# Tuning a minibinder against a Sphingomonas phosphoesterase

The binder covers a surface built mostly from loops on its target, a calcineurin-like phosphoesterase superfamily protein from Sphingomonas. Aromatic rings lie among charged side chains and accessible backbone groups, so the site offers both nonpolar contact and hydrogen-bond partners.

Target sequence: MALFFTADTHFGDHRTINIHRRPFATVAAMDEALVAGWNAVVGPGDTVWHLGDVARRPADVPGLLARLHGVKHLLRGNNDPPATGEAAGWSSVGDYAELEVDGRSLVLCHYPFRSWNGQHRRAINLHGHSHGKLKPILRQFDVGVDAHGFRPVSLAQLLSDD

Starting binder, a helical protein of 82 residues: MDEELRRKAEELVEKIMSMDEKEKSKLFRKILFPEGGDDDDYEVDGKEQKQMERIFRHFEKHFSREDFVEAALDYLEREFRR

Backbone model:
């Protein structure tokens, strides 16, 4: 069972194609690529933390979650209205999380921090929001689709880059 | 300089912990979030303020006092250089 992270999928949001220069001709093509990319790396028994900004239309979210593999946790972003988190298919919904995995502390939030709990003890900050445009600092990773080829990134992949 | 600035950081943390949630969230934003960037500024509109308050409650609950003092120290050092 593997642990994956993603953010800023923005399913159904045609505006992100121009704003973030996503390589898709239509929003339908983008959405299908996002589903395919997710399911190409995430298996049914794996866990995914989505760090927010899921979809333009909350009404689409239950159907999207049914198509996506894995046990799914949401941390809400600035573009996630309440109905997005209320959709069936999330195993948990929150605004902030800390995980302990294989002796590593992870601090998760949609927003990047300048300082985070455990930073001086090698804790890792995972975030979205910046769409690949924030200059990285030590042990801070943008996990959004714009930074990772439009698919979730594994914890193992993030740690190997360290 | 270290000792005096650390004392001020500890005082800042004590003041923050005694504030109401709205004031706490304003100061936590200044301490914990980057200022300026290539694209996104961390100015939060009014509808996001409730989310920020929830984030800061979780931070407060999980954040060790020592780590918060270190974050406050880093913040004060930045302010002195401005």
């Amino acid at each position: 069972m593997a642990l994956f992270f993603t953010a800023d999928t923005h399913f159904g949001d045609h505006r992100t194609i121009n704003i973030h220069r996503r390589p898709f001709a239509t929003v339908a093509a983008m959405d299908e690529a996002l589903v395919a990319g997710w399911n190409a790396v995430v298996g049914p028994g794996d866990t995914v933390w989505h760090l927010g900004d899921v979809a333009r239309r909350p009404a689409d979210v239950p159907g999207l979650l049914a198509r996506l593999h894995g046990v799914k946790h949401l941390l809400r972003g600035n573009n996630d209205p309440p109905a997005t988190g209320e959709a069936a298919g999330w195993s948990s919904v929150g605004d902030y999380a800390e995980l302990e995995v294989d002796g590593r502390s992870l601090v998760l939030c949609h927003y990047p921090f300048r300082s985070w709990n455990g930073q001086h003890r090698r804790a890792i900050n995972l975030h979205g929001h910046s769409h690949g445009k924030l200059k990285p600092i030590l042990r801070q990773f943008d996990v959004g689709v714009d930074a990772h080829g439009f698919r979730p990134v594994s914890l193992a992949q993030l740690l190997s880059d360290d | 300089m270290d000792e005096e600035l650390r004392r001020k950081a500890e005082e800042l943390v004590e003041k923050i912990m005694s504030m109401d949630e709205k004031e706490k969230s304003k100061l936590f934003r200044k301490i914990l979030f980057p200022e300026g960037g290539d694209d996104d500024d961390y100015e939060v509109d009014g509808k996001e303020q409730k989310q920020m308050e929830r984030i800061f409650r979780h931070f407060e609950k999980h954040f060790s006092r020592e780590d918060f003092v270190e974050a406050a120290l880093d913040y004060l050092e930045r302010e002195f250089r401005r």

At the start, the binder's helix 3 lies across the target's Asp95, Tyr96, Tyr111 and Phe113. The end of helix 2 and the loop after it follow the target from Tyr111 to Ser115, and helix 4 reaches the target's Arg114, His120 and Arg121.

All structures and binding outcomes here come from computation, and none is measured. Each round mutates the reference, meaning the best design so far, and is compared with it.

## Round 1: Gln51Val

Gln51Val, in the binder's helix 3, makes the modelled interaction weaker, and the starting design remains the reference.

Gln51 hydrogen-bonds to the backbone of target Arg76 and to Asp95 and Tyr111, while also resting against that tyrosine. Valine is shorter and has no polar side-chain atoms, so the loss of these bonds is a likely cause. The mutant cannot be placed reliably on the target, which leaves its contacts unknown.

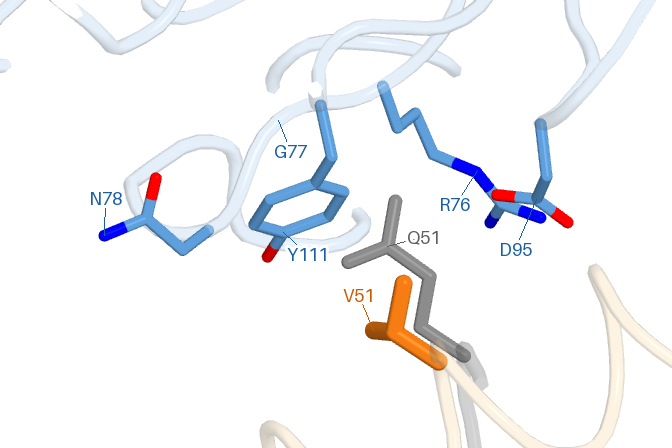
Gln51Val, with the old side chain in gray, the new one in orange, and target residues including Arg76, Asp95 and Tyr111 in blue. Here and below, any dashes link polar atoms that lie close in one sampled model; the description keeps to bonds found in a majority of the models.

## Round 2: Phe63Trp

Phe63Trp, in the loop after helix 3, brings a predicted gain and becomes part of the reference.

Both rings lie against the target's Trp116 and Asn117. With the partners unchanged, the contacts do not explain the gain, though the larger indole may cover this patch more fully.

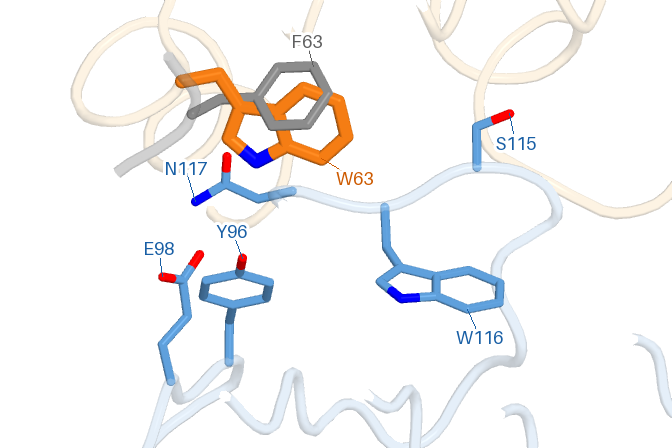
Phe63Trp beside target Tyr96, Trp116 and Asn117.

## Round 3: Met52Leu and Trp63Asn

With Met52Leu in helix 3 and Trp63Asn in the following loop, the design ranks far lower. Neither mutation is kept.

In the reference, Met52 contacts target Tyr111, and Trp63 covers target Trp116 and Asn117. The mutant yields no trustworthy bound arrangement. Asparagine gives up a broad aromatic face, and leucine replaces a flexible chain with a branched one. Either could spoil the fit, and this round cannot separate them.

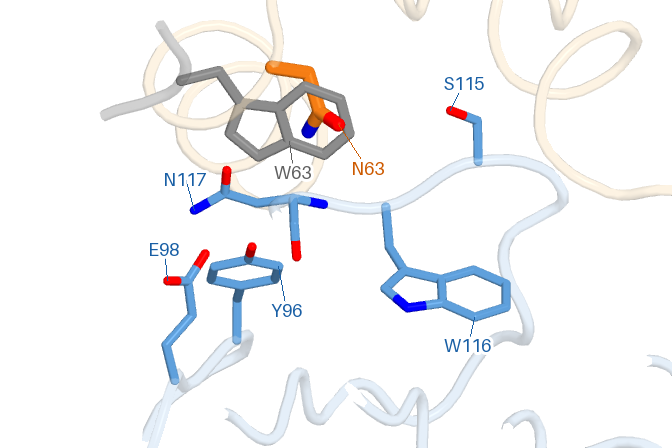
Trp63Asn near target Tyr96, Trp116 and Asn117.

## Round 4: Pro34Asn and Glu70Arg

Pro34Asn, in the loop after helix 2, and Glu70Arg, in helix 4, together strengthen the modelled interaction. Both are carried forward.

Pro34 rests on target Pro112 and Phe113. Asn34 keeps those contacts, reaches Leu134, hydrogen-bonds to Arg114 and Gln140, and forms a main-chain hydrogen bond with Pro112. Unlike proline, asparagine has a backbone NH and a polar side chain, which plausibly suit this target loop.

Arg70 gives up the glutamate's contact with target His120 and finds no lasting partner, while binder Asp67 loses its salt bridge to target Arg121. The contacts point toward position 34 as the source of the gain, but it is not tested alone.

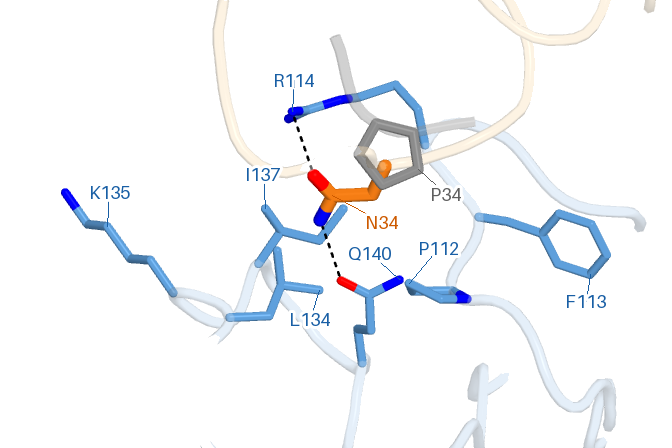
Pro34Asn among target Pro112, Phe113, Arg114, Leu134 and Gln140.

## Round 5: Phe59His

Phe59His, in helix 3, produces a predicted loss, so phenylalanine stays.

Phe59 sits against the target's aromatic Tyr96, Phe113 and Trp116. Histidine retains Tyr96 and Phe113 but no longer reaches Trp116. A smaller, more polar ring probably fills this aromatic patch less well.

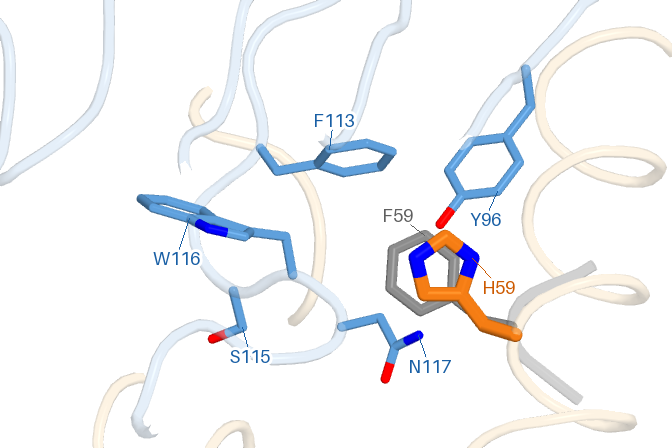
Phe59His with target Tyr96, Phe113 and Trp116.

## Round 6: Ile55Arg

Ile55Arg, in the middle of helix 3, leaves the modelled interaction much weaker and is dropped.

Ile55 makes nonpolar contact with target Tyr111 and Phe113. Arginine leaves Phe113, lies along Asp95 and Tyr111, and hydrogen-bonds to the backbone of Arg76. Binder Gln51 loses its own bond to that backbone, and binder Leu32 and Asn34 lose bonds to target Ser115 and Arg114. The long, charged side chain appears to disturb its neighbors, a reminder that a new hydrogen bond can come at the cost of existing ones.

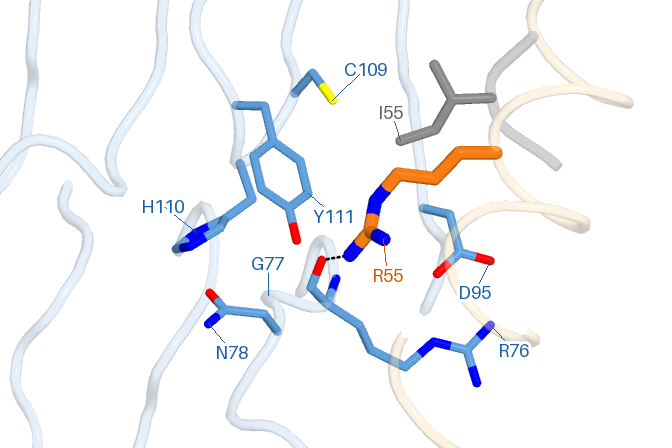
Ile55Arg beside target Arg76, Asp95 and Tyr111.

## Round 7: Gln51Asn and Ile55Lys

Pairing Gln51Asn with Ile55Lys in helix 3 gives a large predicted loss, and the reference stands.

The shorter Asn51 bonds to the backbone of target Asn78, abandoning Arg76, Asp95 and Tyr111. Lys55 takes up the Arg76 backbone and forms a salt bridge with Asp95, but lacks isoleucine's contact with Phe113. The new ion pair apparently cannot make up for what is lost, although the share of each mutation is unknown.

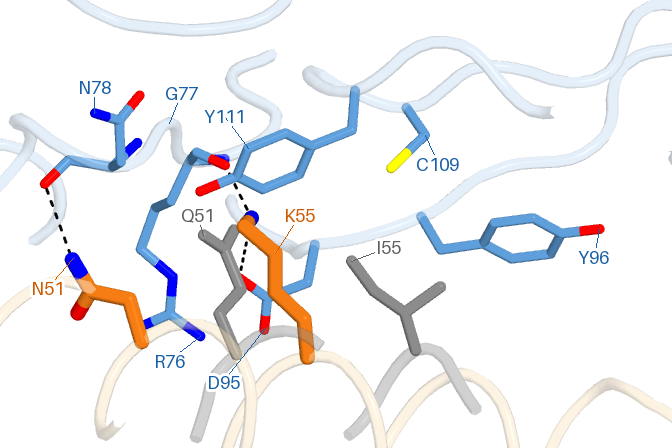
Gln51Asn and Ile55Lys with target Arg76, Asn78, Asp95 and Tyr111.

## Round 8: Gln51Lys and Ile55Val

At the same positions, Gln51Lys with Ile55Val ranks far lower, and both are discarded.

Lys51 lies against target Gly77, Asn78 and Tyr111 without any of glutamine's hydrogen bonds. Val55 touches target Cys109 and Tyr111 but not Phe113. Every replacement of Gln51 so far belongs to a lower-ranked design, suggesting that both its reach and its amide matter, though only valine is tested there alone.

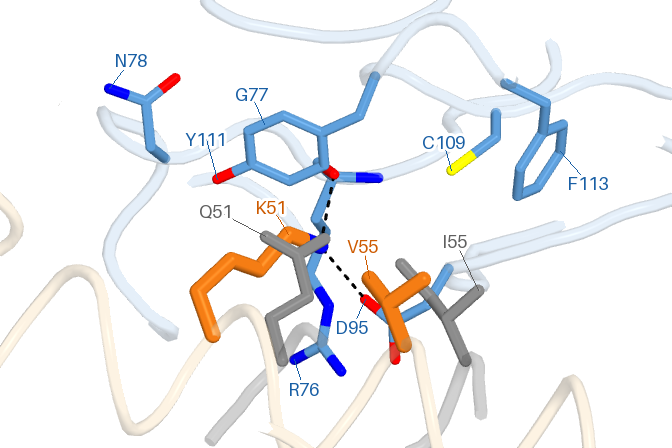
Gln51Lys and Ile55Val near target Gly77, Asn78, Cys109, Tyr111 and Phe113.

## Round 9: Asp67His and Asp74Phe

Asp67His and Asp74Phe, both in helix 4, weaken the modelled interaction and are not retained.

The aspartates only graze the target, at His120 and Arg114 respectively. His67 bonds to the backbone of target Ser115 and meets Trp116, while Phe74 lies over Arg114 and Ser115. Nearby, binder Lys30 and Ile31 gain backbone bonds to Arg114, but binder Leu32 loses its bond to Ser115 and Asn34 its bond to Arg114. The bulkier residues may shift the binder's grip on this loop, but the mixed changes give no clear cause.

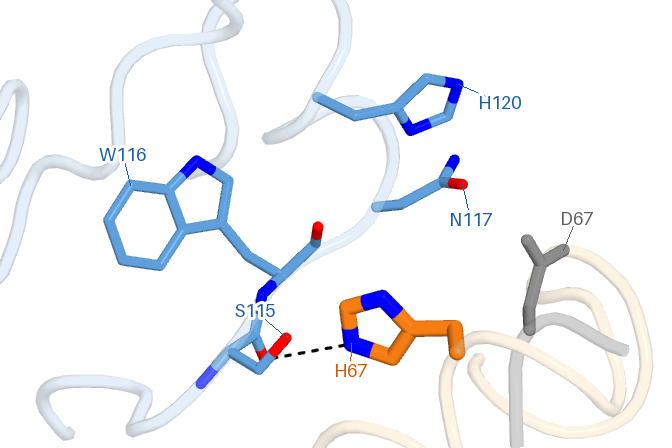
Asp67His beside target Ser115, Trp116 and His120.

## Round 10: Lys47Asn, Asp67Glu and Asp74Val

Lys47Asn in helix 3 joins Asp67Glu and Asp74Val in helix 4 for a predicted gain. This design becomes the reference.

Lys47 has no stable partner, whereas Asn47 bonds to the backbone of target Asp80. Val74 settles against target Arg114, and Glu67 makes no persistent contact. Elsewhere, the backbone of binder Lys30 bonds to Arg114 and binder Phe33 gains contact with target Cys109 and Pro112, while binder Leu32 and Asn34 give up some contacts.

A compact nonpolar residue may suit the hydrocarbon stem of Arg114, and the bond to Asp80 may also help. No single mutation can be credited.

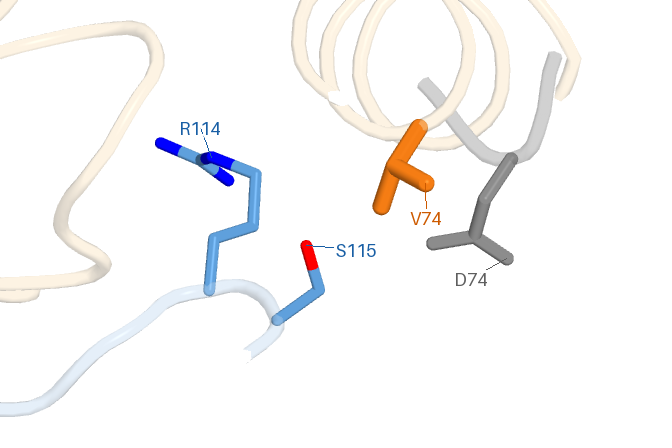
Asp74Val with target Arg114 and Ser115.

## Round 11: Ile31Glu

Ile31Glu, near the end of helix 2, causes a large predicted loss, so isoleucine remains.

Ile31 only brushes target Arg114, and the mutant has no dependable docked structure, so contacts do not explain the size of the effect. One possibility is that this nonpolar side chain supports the binder's own fold, where a charge would be costly.

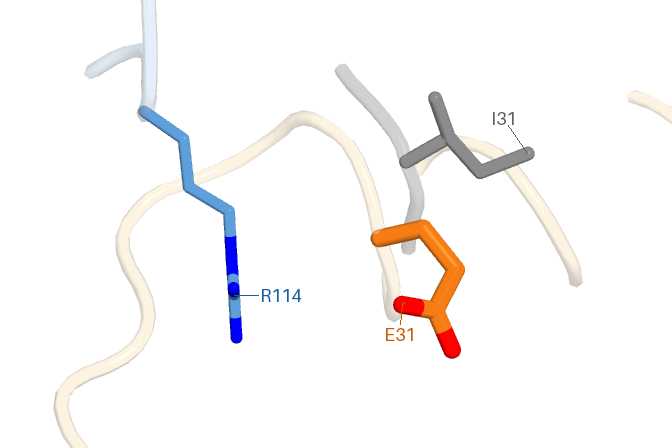
Ile31Glu near target Arg114.

## Round 12: Tyr42Arg and Arg78Glu

With Tyr42Arg in the loop before helix 3 and Arg78Glu in helix 4, the design ranks higher and replaces the reference.

Binder Arg78 puts a positive charge close to target Arg114, and glutamate turns that pairing into a salt bridge. Position 42 stays peripheral, with tyrosine skimming target Asn78 and arginine skimming Asn78, Tyr111 and His129. Binder Trp63 also gains a hydrogen bond to target Asn117. The charge reversal is the most natural explanation, although it is not isolated.

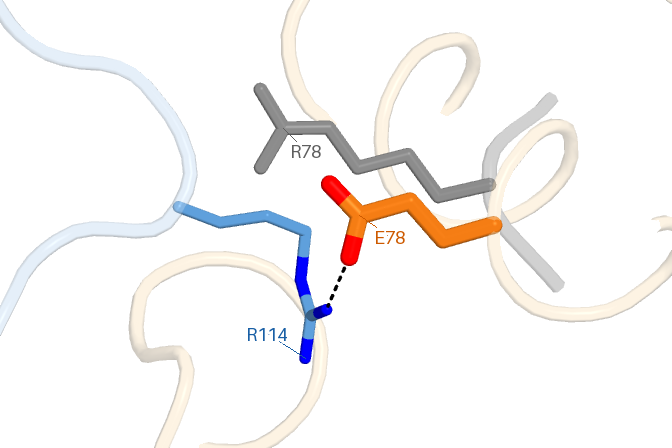
Arg78Glu beside target Arg114.

## Round 13: Asp39Glu

Asp39Glu, in the loop between helices 2 and 3, leaves the modelled interaction essentially unchanged. The reference keeps aspartate.

Asp39 has no consistent contact, and the longer glutamate just reaches target His129. Keeping the same charge at the edge of the interface probably alters little.

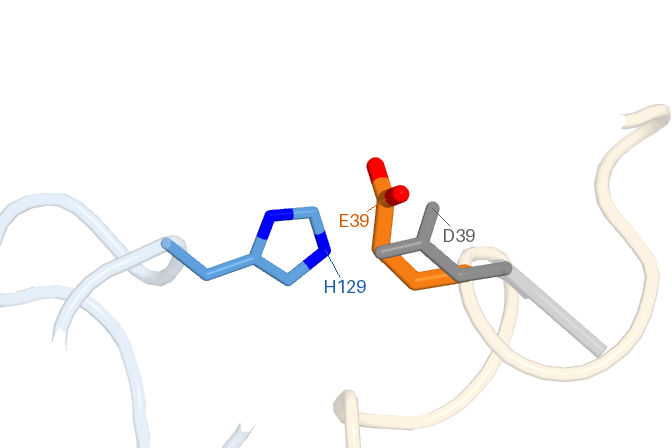
Asp39Glu near target His129.

## Round 14: His58Leu, Trp63Leu and Tyr75Glu

His58Leu in helix 3, Trp63Leu in the next loop and Tyr75Glu in helix 4 make the modelled interaction far weaker. None is kept.

Leu58 contacts target Tyr96, as histidine does. Leu63 touches target Asn117 but loses tryptophan's hydrogen bond to it. Glu75 trades tyrosine's contact with target Arg114 for a salt bridge. Binder Ile31, Leu32 and Phe33 also lose contacts, while Asn34 gains some. Removing the rings may cost more than the salt bridge returns, but the loss cannot be assigned to one position.

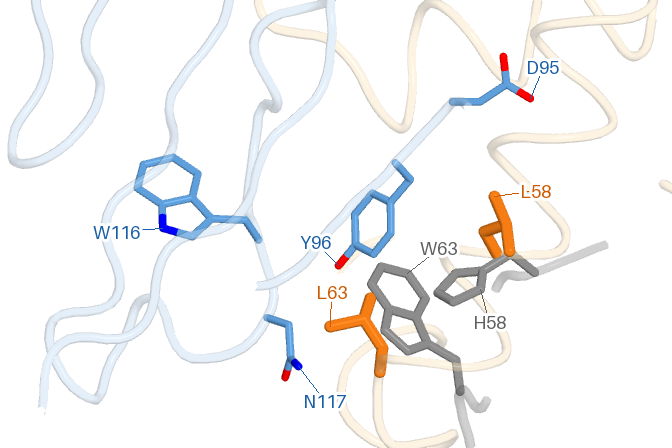
His58Leu and Trp63Leu with target Asp95, Tyr96, Trp116 and Asn117.

## Round 15: Ile31Leu

Ile31Leu, in helix 2, ranks about level with the reference and is not adopted.

Ile31 now bonds through its backbone to target Arg114, while Leu31 makes only glancing contact with it. Set beside round 11, this suggests that nonpolar character matters more here than exact shape.

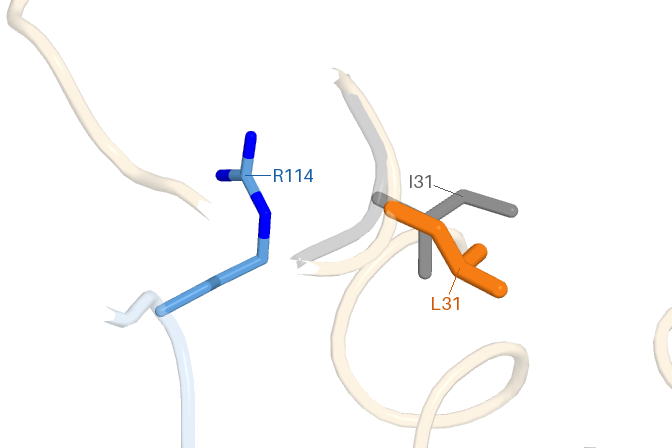
Ile31Leu beside target Arg114.

## The resulting design

The best design is the reference from round 12. It ranks far higher than the start, and its interface is predicted with confidence. It carries Pro34Asn, Tyr42Arg, Lys47Asn, Phe63Trp, Asp67Glu, Glu70Arg, Asp74Val and Arg78Glu.

Final sequence: MDEELRRKAEELVEKIMSMDEKEKSKLFRKILFNEGGDDDDREVDGNEQKQMERIFRHFEKHWSREEFVRAALVYLEEEFRR

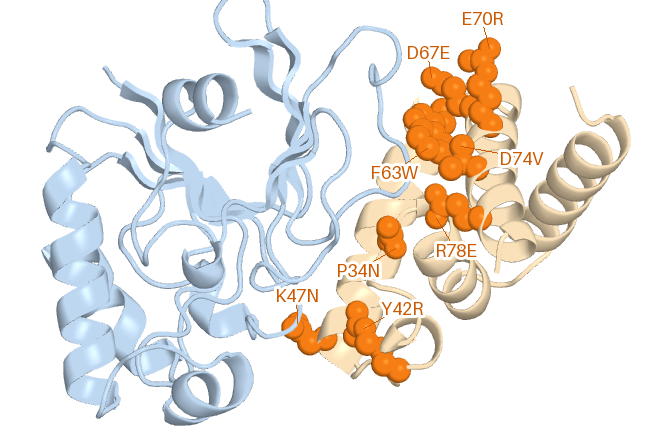
The final complex, with the target in pale blue, the binder in pale orange, and side chains that differ from the start as orange spheres.

## What this target wants from a binder

Along helix 3, the predictions favor glutamine at binder position 51 to link target Arg76, Asp95 and Tyr111, nonpolar isoleucine at 55, and phenylalanine at 59 against target Tyr96 and Phe113. Just beyond the helix, they prefer tryptophan at 63, beside target Asn117.

Around target Arg114, the favored design offers backbone hydrogen bonds from binder residues 30 to 33 and keeps a nonpolar side chain at 31. Binder Val74 and Glu78 add compact contact and an opposite charge, while Asn34 and Asn47 bond to the target backbone. Support for these four comes only from combined mutations.

The predictions argue against a charge at 31 or 55, a smaller polar ring at 59, and replacing Gln51. More tentatively, they disfavor small residues at 63 and rings at 67 and 74 together. An added salt bridge is no guarantee of a predicted gain when it comes at the expense of established hydrogen bonds or nonpolar contact.